# Mutating a nanobody against cytidine deaminase

The target was cytidine deaminase from the Terrabacteria group.

Target sequence: MLTDELREKLIEAALEARRWAYAPYSGYSVGAALLTASGRIYDGVNVENASYPNTICAERVAVFKAVSEGEREFIAIAVVTSNGGAPCGACRQVLSEFGFDTIVLIADERRNLVAETTVGELLPRAFRKEQVVKETRASV

Starting nanobody: QLQLVESGGGLVQAGGSMRLSCAASGSIEDDVMGWHRQAPGKQRELVAAILGDVTTYDDSVKGRFTISRDNTKNTVYLQMNSLKVEDTAVYYCARSRITRSGPKYWGQGTQVTVSS

Here is the predicted structure of the unmutated complex.
């Protein structure tokens, strides 16, 4: 179990990052804080796009920053929104690439912990990387 | 600074078991503790990490290796079962404070050799 102090630290980091969200179309600012197995915290915010499908969620920004620095194993991610909304399906899938046991802290902008769950609980019967067909030989 | 000393390595036959220990000179209760390994010619890779009761594992060892800790002894363990030749590596204990950027502390390493 995460300690209350650590939960608060991650939620606070996500809330601090959230101020930088780029959400001119929805007004729905999201902050995320990802704790990796190296003990580092990577934050992220949503970055909306006029072409809505090109919007990148805060959780994915945090993951991409961490992976770009060589991180591969995650412990927990906090997600802060105005109302404690859960990660979207795309973010659940991206998080699942790096493990299903990753803890997900869902909080609102008043720092209330709305839910504590795991990627696996958020994405039952996920499409898994082991399901990618391996019928090609060494040269694809 | 915090000192980390690994022990328990050696030669083991494939299919066998081995337990590594990492004794820390100070409290590990609030830290991410981990085991990494480096095979010859390869980069050091994470094997397992623990923070409180939360554990994570590289996919290659999941189900075979178990990380645990004893805060009263400031010691972290890696129980390695069903060992394979590809598990042969120098195993390093690592300690990290939870921070945006901070130093990682490493032990000296202990050799694990798995023979076929």
């Amino acid at each position: 179990m995460l300690t209350d102090e650590l939960r608060e630290k991650l939620i606070e980091a996500a809330l601090e990052a959230r101020r930088w969200a780029y959400a001119p179309y929805s007004g729905y600012s999201v902050g995320a804080a990802l704790l990796t197995a190296s003990g580092r915290i990577y934050d992220g915010v949503n970055v909306e796009n006029a072409s809505y499908p090109n919007t990148i969620c805060a959780e994915r920004v945090a993951v991409f920053k961490a992976v770009s620095e060589g991180e591969r194993e995650f412990i927990a991610i906090a997600v802060v929104t105005s109302n404690g909304g859960a990660p979207c399906g795309a973010c659940r899938q991206v998080l699942s690439e790096f493990g299903f046991d990753t803890i997900v802290l869902i909080a609102d902008e008043r720092r209330n912990l709305v839910a504590e769950t795991t990627v696996g609980e958020l994405l039952p019967r996920a499409f898994r990387k082991e399901q990618v067909v391996k019928e090609t030989r060494a040269s694809v | 600074q915090l000192q980390l000393v690994e022990s328990g390595g050696g030669l083991v036959q494939a299919g066998g078991s081995m337990r590594l220990s990492c004794a820390a000179s100070g409290s590990i209760e609030d830290d991410v503790m981990g085991w990494h390994r480096q095979a010859p010619g390869k980069q050091r890779e994470l094997v397992a990490a623990i923070l409180g009761d939360v554990t994570t594992y590289d996919d290659s060892v999941k189900g075979r290796f178990t990380i645990s800790r004893d805060n009263t002894k400031n010691t972290v363990y890696l129980q390695m079962n069903s060992l394979k030749v590809e598990d042969t590596a120098v195993y390093y204990c690592a300690r990290s404070r939870i921070t945006r950027s901070g130093p990682k502390y490493w032990g000296q390493g202990t050799q694990v050799t798995v023979s076929s």

Every complex described here was modelled, and every binding outcome was predicted from those models rather than measured.

## 1. T56R

The first mutant replaced T56, in the nanobody's CDR2, with arginine. The starting design could not be placed reliably on the target, so the threonine had no contacts to assign. When it came to T56R, predicted binding got far better.

R56 lay against target residues A37, F74, I75 and D101, and hydrogen-bonded to the backbone of F74, I75 and D101. Arginine's long side chain ends in a group well suited to bonding with backbone carbonyls, which probably gave the nanobody an anchor. This mutant became the parent for the next mutation.

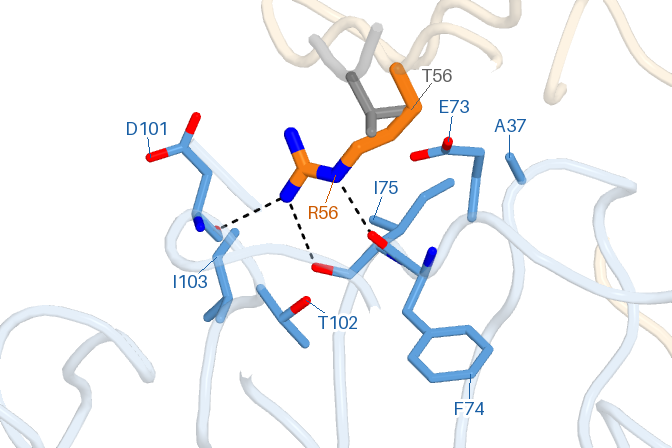
T56R, with the old side chain in gray, the new one in orange, and target residues including A37, F74, I75 and D101 in blue. Each close-up shows one of several predicted models, with close polar atoms joined by dashes; the text counts only contacts that most of the models share.

## 2. R100P

In CDR3, R100 formed a salt bridge with target D43 and a hydrogen bond from its backbone to target R40. With proline there, predicted affinity seemed about the same as the parent's.

P100 only grazed target R40 and I41, and the nanobody's T99 lost its backbone pairing with I41. Its K104, however, gained a hydrogen bond to the backbone of target S38, which may have offset the losses. The parent kept R100.

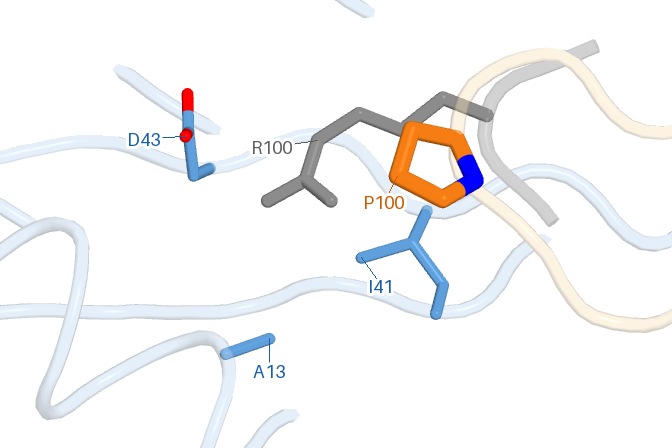
R100P beside target A13, I41 and D43.

## 3. G102D

G102, also in CDR3, made only glancing contact with target S38 and R40. The prediction for G102D: a worse binder.

The aspartate found no lasting partner on the target, so the contacts explain little. Glycine can adopt backbone shapes that other residues find costly, and the loop may have relied on that freedom. The mutation was dropped.

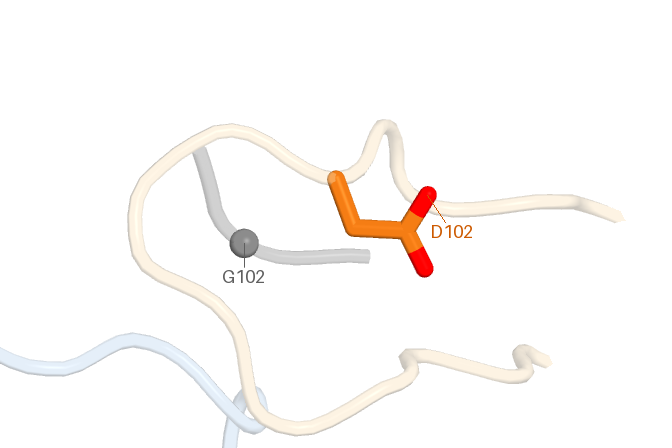
G102D, with the parent overlaid on the new pose and no target residue near enough to draw.

## 4. R56V

This mutant put valine in place of the nanobody's R56, which touched target A37 and bonded to the backbone of F74, I75 and D101. With R56V, modelled binding got worse.

V56 rested against target A37 and E73, but the hydrogen bonds were gone. Valine is short and its side chain cannot donate any, which likely outweighed the relief of a close approach between like charges, nanobody D59 and target E73. Arginine stayed.

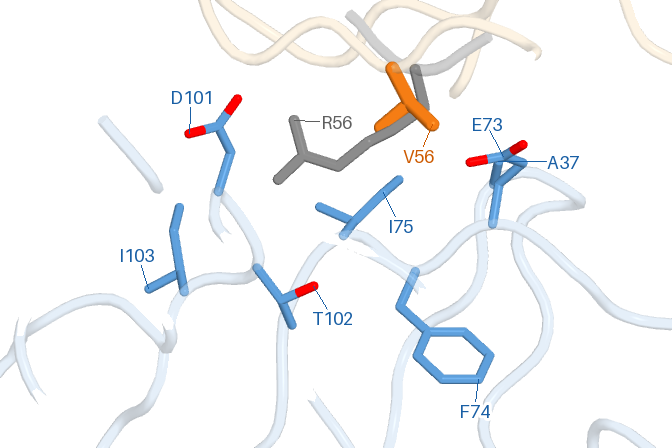
R56V among target residues including A37, E73, F74, I75 and D101.

## 5. R100L

Leucine was next at the nanobody's R100, the partner of target D43 and R40. The R100L mutant's predicted affinity appeared lower than the parent's.

L100 leaned on target I41, while nanobody L51 and S96 picked up contacts with target L6 and G39, respectively. That packing apparently did not repay the lost polar contacts. Proline had given up the same salt bridge at no clear cost, though, so the way the loop settled probably mattered too. R100L was not kept.

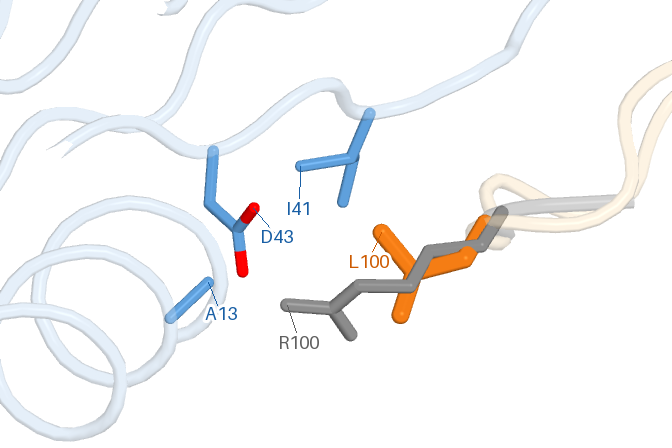
R100L with target A13, I41 and D43.

## 6. P103N

P103, in CDR3, sat against target S38 before it was changed to asparagine. The computed result for P103N: a better binder.

N103 had no persistent contact with the target, but its neighbour K104 gained a hydrogen bond to the backbone of target S38. Removing proline's rigid ring may have let the loop bring that lysine into position. T56R/P103N became the parent.

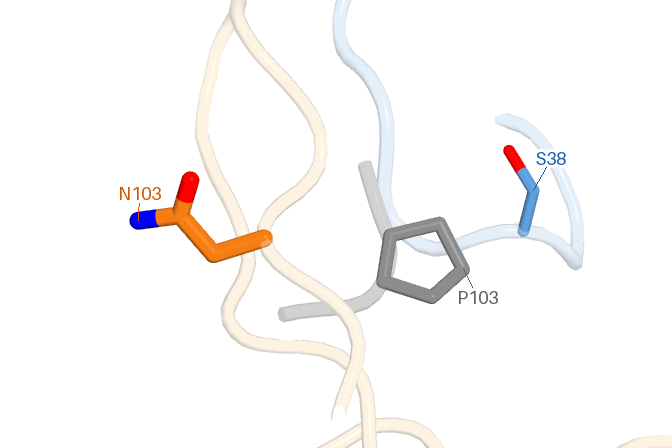
P103N near target S38.

## 7. G102R

In this parent, the nanobody's G102 just brushed target R40. When arginine took its place, predicted binding got worse.

R102 made a salt bridge with target E69, but it also pressed against the positively charged target R40, and nanobody K104 lost its bond to target S38. Repulsion may have contributed. Since an acidic and a basic residue both hurt here, the simpler inference is that the loop favored glycine's small size or flexibility. Glycine was retained.

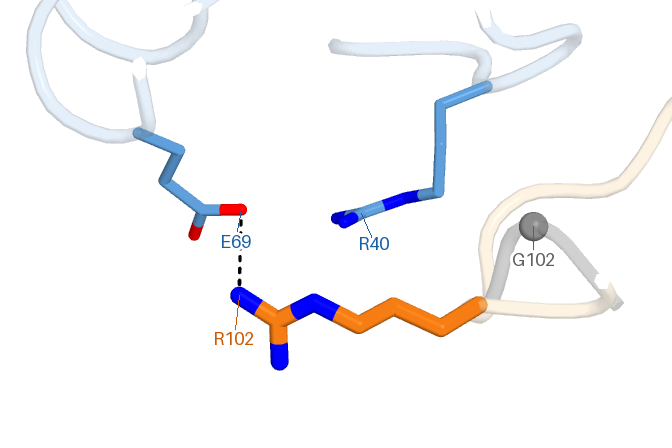
G102R with target R40 and E69.

## 8. R97E

R97E reversed the charge of a CDR3 residue that had only faint contact with target G39. Compared with the parent's, this mutant's modelled affinity was higher.

E97 was no more engaged with G39 than the arginine had been. The gains came elsewhere, as nanobody L46 met target A37 and nanobody L51 met target L6. The effect was probably indirect, perhaps a shift in how the nanobody sat, though the contacts do not show its cause. T56R/R97E/P103N became the parent.

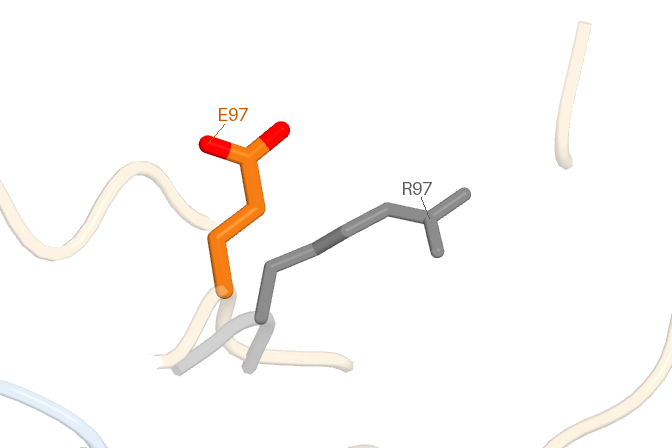
R97E, with no target residue close enough to be shown.

## 9. R56T

R56T restored the nanobody's original threonine. The arginine it replaced lay against target A37, I75 and D101 and bonded to the backbone of F74 and D101. The prediction: a far worse binder.

T56 touched and hydrogen-bonded to target E73 instead. The losses spread, with nanobody L46 leaving target A37 and nanobody R100 losing its links to target A13 and E16. Together with the valine result, this suggested that arginine's reach to the target backbone helped hold the whole pose. The parent was unchanged.

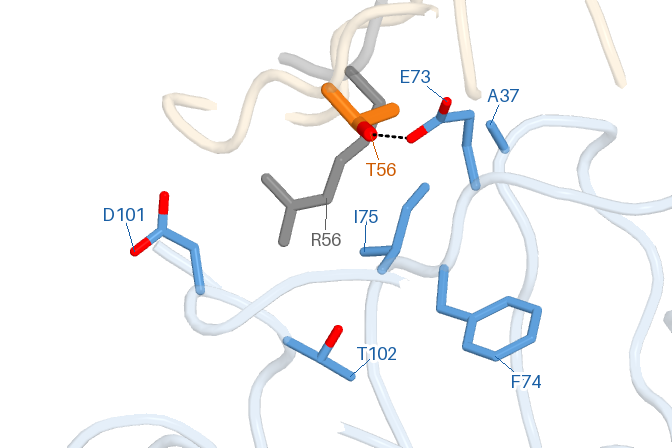
R56T among target residues including A37, E73, F74, I75 and D101.

## 10. Y57N

Next door in CDR2, Y57 scarcely reached target E73. As for swapping it for asparagine, predicted binding stayed about where it was.

N57 made the same marginal contact, so the aromatic ring had probably added little to the interface. The mutation was not carried forward.

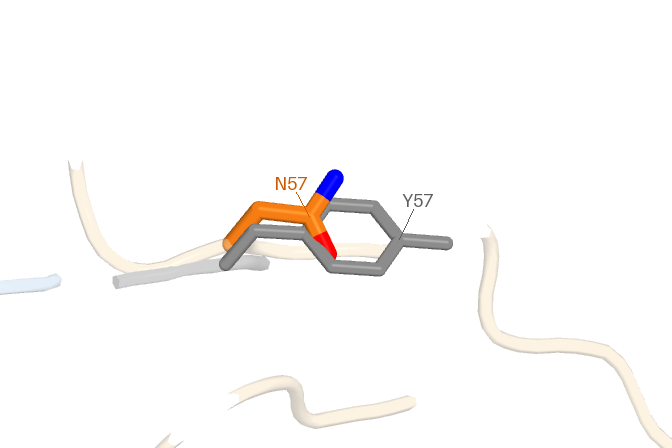
Y57N, with no target residue within drawing range.

## 11. D58Y

D58, another CDR2 residue at the fringe of target E73, was changed to tyrosine. Seemingly, the mutant's computed affinity was much the same as the parent's.

Y58 also only skimmed E73, although nanobody K62 formed a salt bridge with that glutamate. Ion pairs exposed to water often contribute little, which may have been the case here. The parent kept D58.

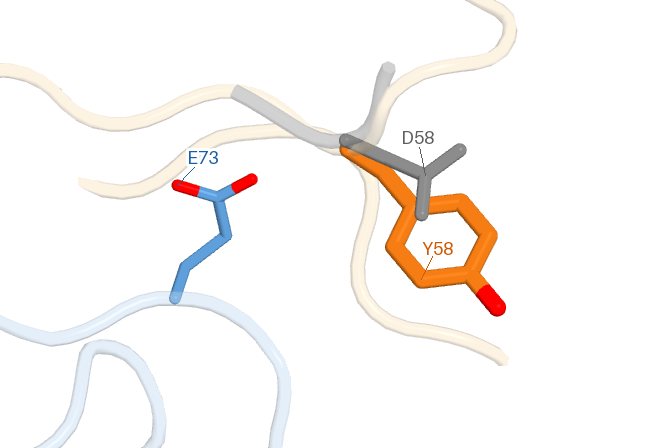
D58Y beside target E73.

## 12. K104N

In CDR3, K104 hydrogen-bonded to the backbone of target S38. The modelled outcome of K104N: no real change in binding.

The shorter asparagine kept only a light touch on S38. Nanobody R100 gained packing against target A13, while nanobody L51 lost its contact with target L6. These changes may have cancelled, but they also cautioned against crediting the gain from P103N wholly to the lysine's bond. K104 remained.

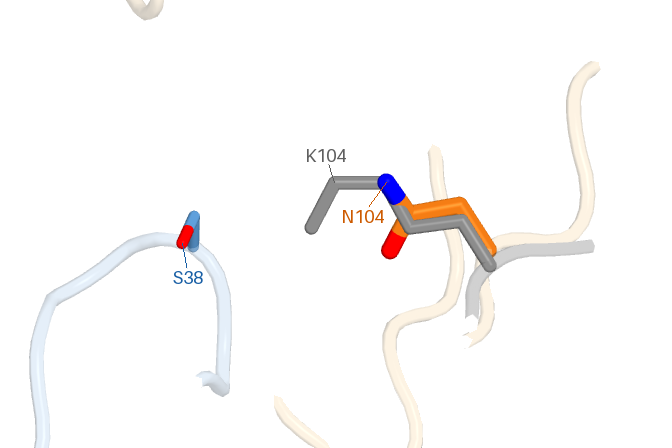
K104N next to target S38.

## 13. R100D

By now, the nanobody's R100 formed salt bridges with target E16 and D43, bonded to the backbone of A13, lay against I41 and used its own backbone to bond to R40. When it came to aspartate here, predicted binding got worse.

D100 kept only the bond to target R40, and nanobody L46 slipped off target A37. A short, negative side chain was probably a poor match for the acidic E16 and D43. The mutation was discarded.

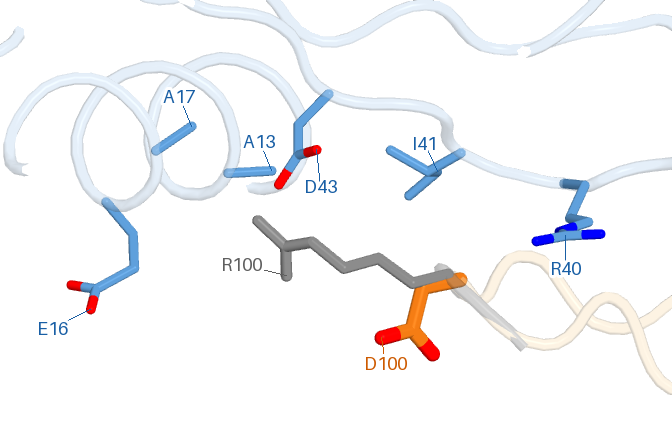
R100D with target A13, E16, A17, R40, I41 and D43.

## 14. S101D

The nanobody's S101, in CDR3, had slight contact with target R40. With aspartate in its place, expected affinity looked about level with the parent's.

Despite their opposite charges, the new aspartate formed no salt bridge with R40, suggesting that this position was peripheral. Elsewhere, nanobody K62 paired with target E73, and nanobody L51 parted from target L6. Serine stayed.

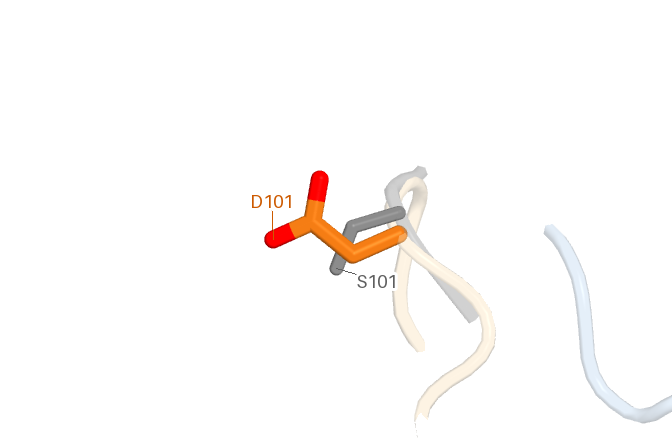
S101D on the nanobody, with no target residue near enough to appear.

## 15. T99S

T99, in CDR3, was hydrogen-bonded to target I41, backbone to backbone. The prediction for T99S: essentially no change in binding.

S99 kept that bond and added a similar one with target G39, while nanobody R100 stopped resting on I41. Threonine's extra methyl group seemed dispensable, as might be expected for a main-chain contact. T99S was not adopted.

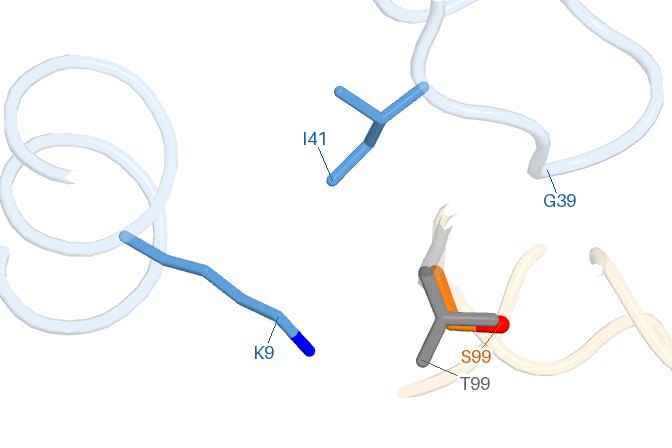
T99S with target K9, G39 and I41.

## 16. T99L

T99L put a larger, hydrophobic side chain on the same nanobody residue, whose backbone paired with target I41. Here, modelled binding stayed roughly where it was.

L99 gave up that pairing and nestled against target E5, L6 and K9, and nanobody S96 gained contact with target G39. Meanwhile, nanobody I98 lost its bond to target K9 and its packing against I41, and nanobody R100 lost its bond to target A13. The loop apparently traded one set of contacts for another of similar worth. The parent kept T99.

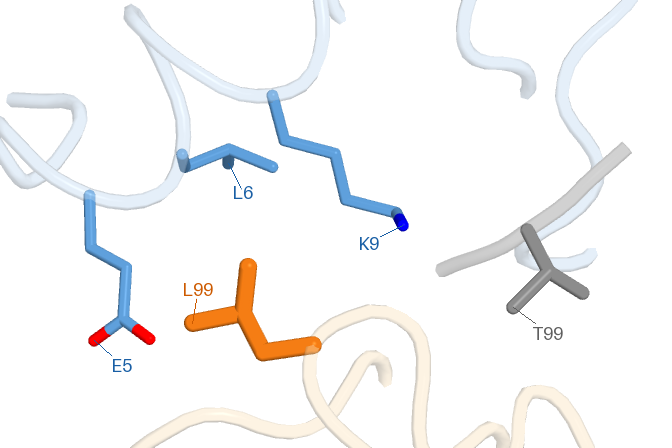
T99L with target E5, L6 and K9, the parent overlaid on the new pose.

## What this target wants from a binder

The best design overall was T56R/R97E/P103N, which had a confidently modelled interface and was predicted to bind far better than the starting nanobody.

Final sequence: QLQLVESGGGLVQAGGSMRLSCAASGSIEDDVMGWHRQAPGKQRELVAAILGDVTRYDDSVKGRFTISRDNTKNTVYLQMNSLKVEDTAVYYCARSEITRSGNKYWGQGTQVTVSS

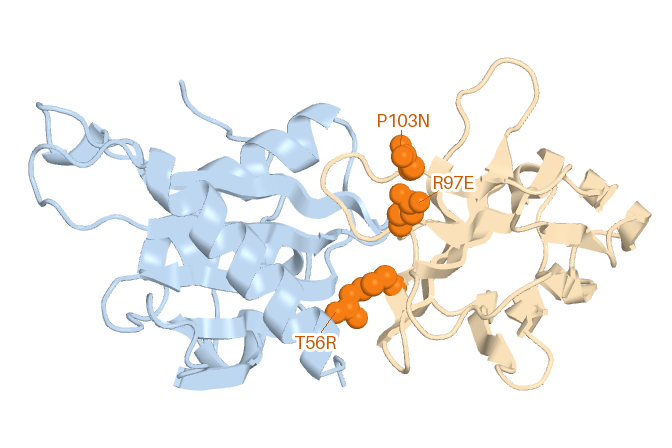
The whole final complex, with the target in pale blue, the nanobody in pale orange, and the side chains of T56R/R97E/P103N as orange spheres.

Above all, the predictions favored arginine at nanobody position 56, where a long hydrogen-bond donor could reach the backbone of target F74 and D101. They also favored keeping arginine at position 100, facing target E16 and D43, although proline did about as well in an earlier parent.

Hydrophobic nanobody residues filled out the modelled interface, with L46 and A49 on target A37, L51 on target L6 and I75, and I98 on target L6, L35 and I41. None was mutated, so their individual importance went untested.

Within CDR3, the predictions preferred glutamate to arginine at 97, asparagine to proline at 103, and glycine at 102, probably for their effects on the loop's shape or placement. Nanobody positions 57, 58, 99, 101 and 104 tolerated the mutations tried without clear gain. The changes the predictions argued against were short side chains such as threonine or valine at 56, leucine or aspartate at 100, and a side chain of either charge at 102.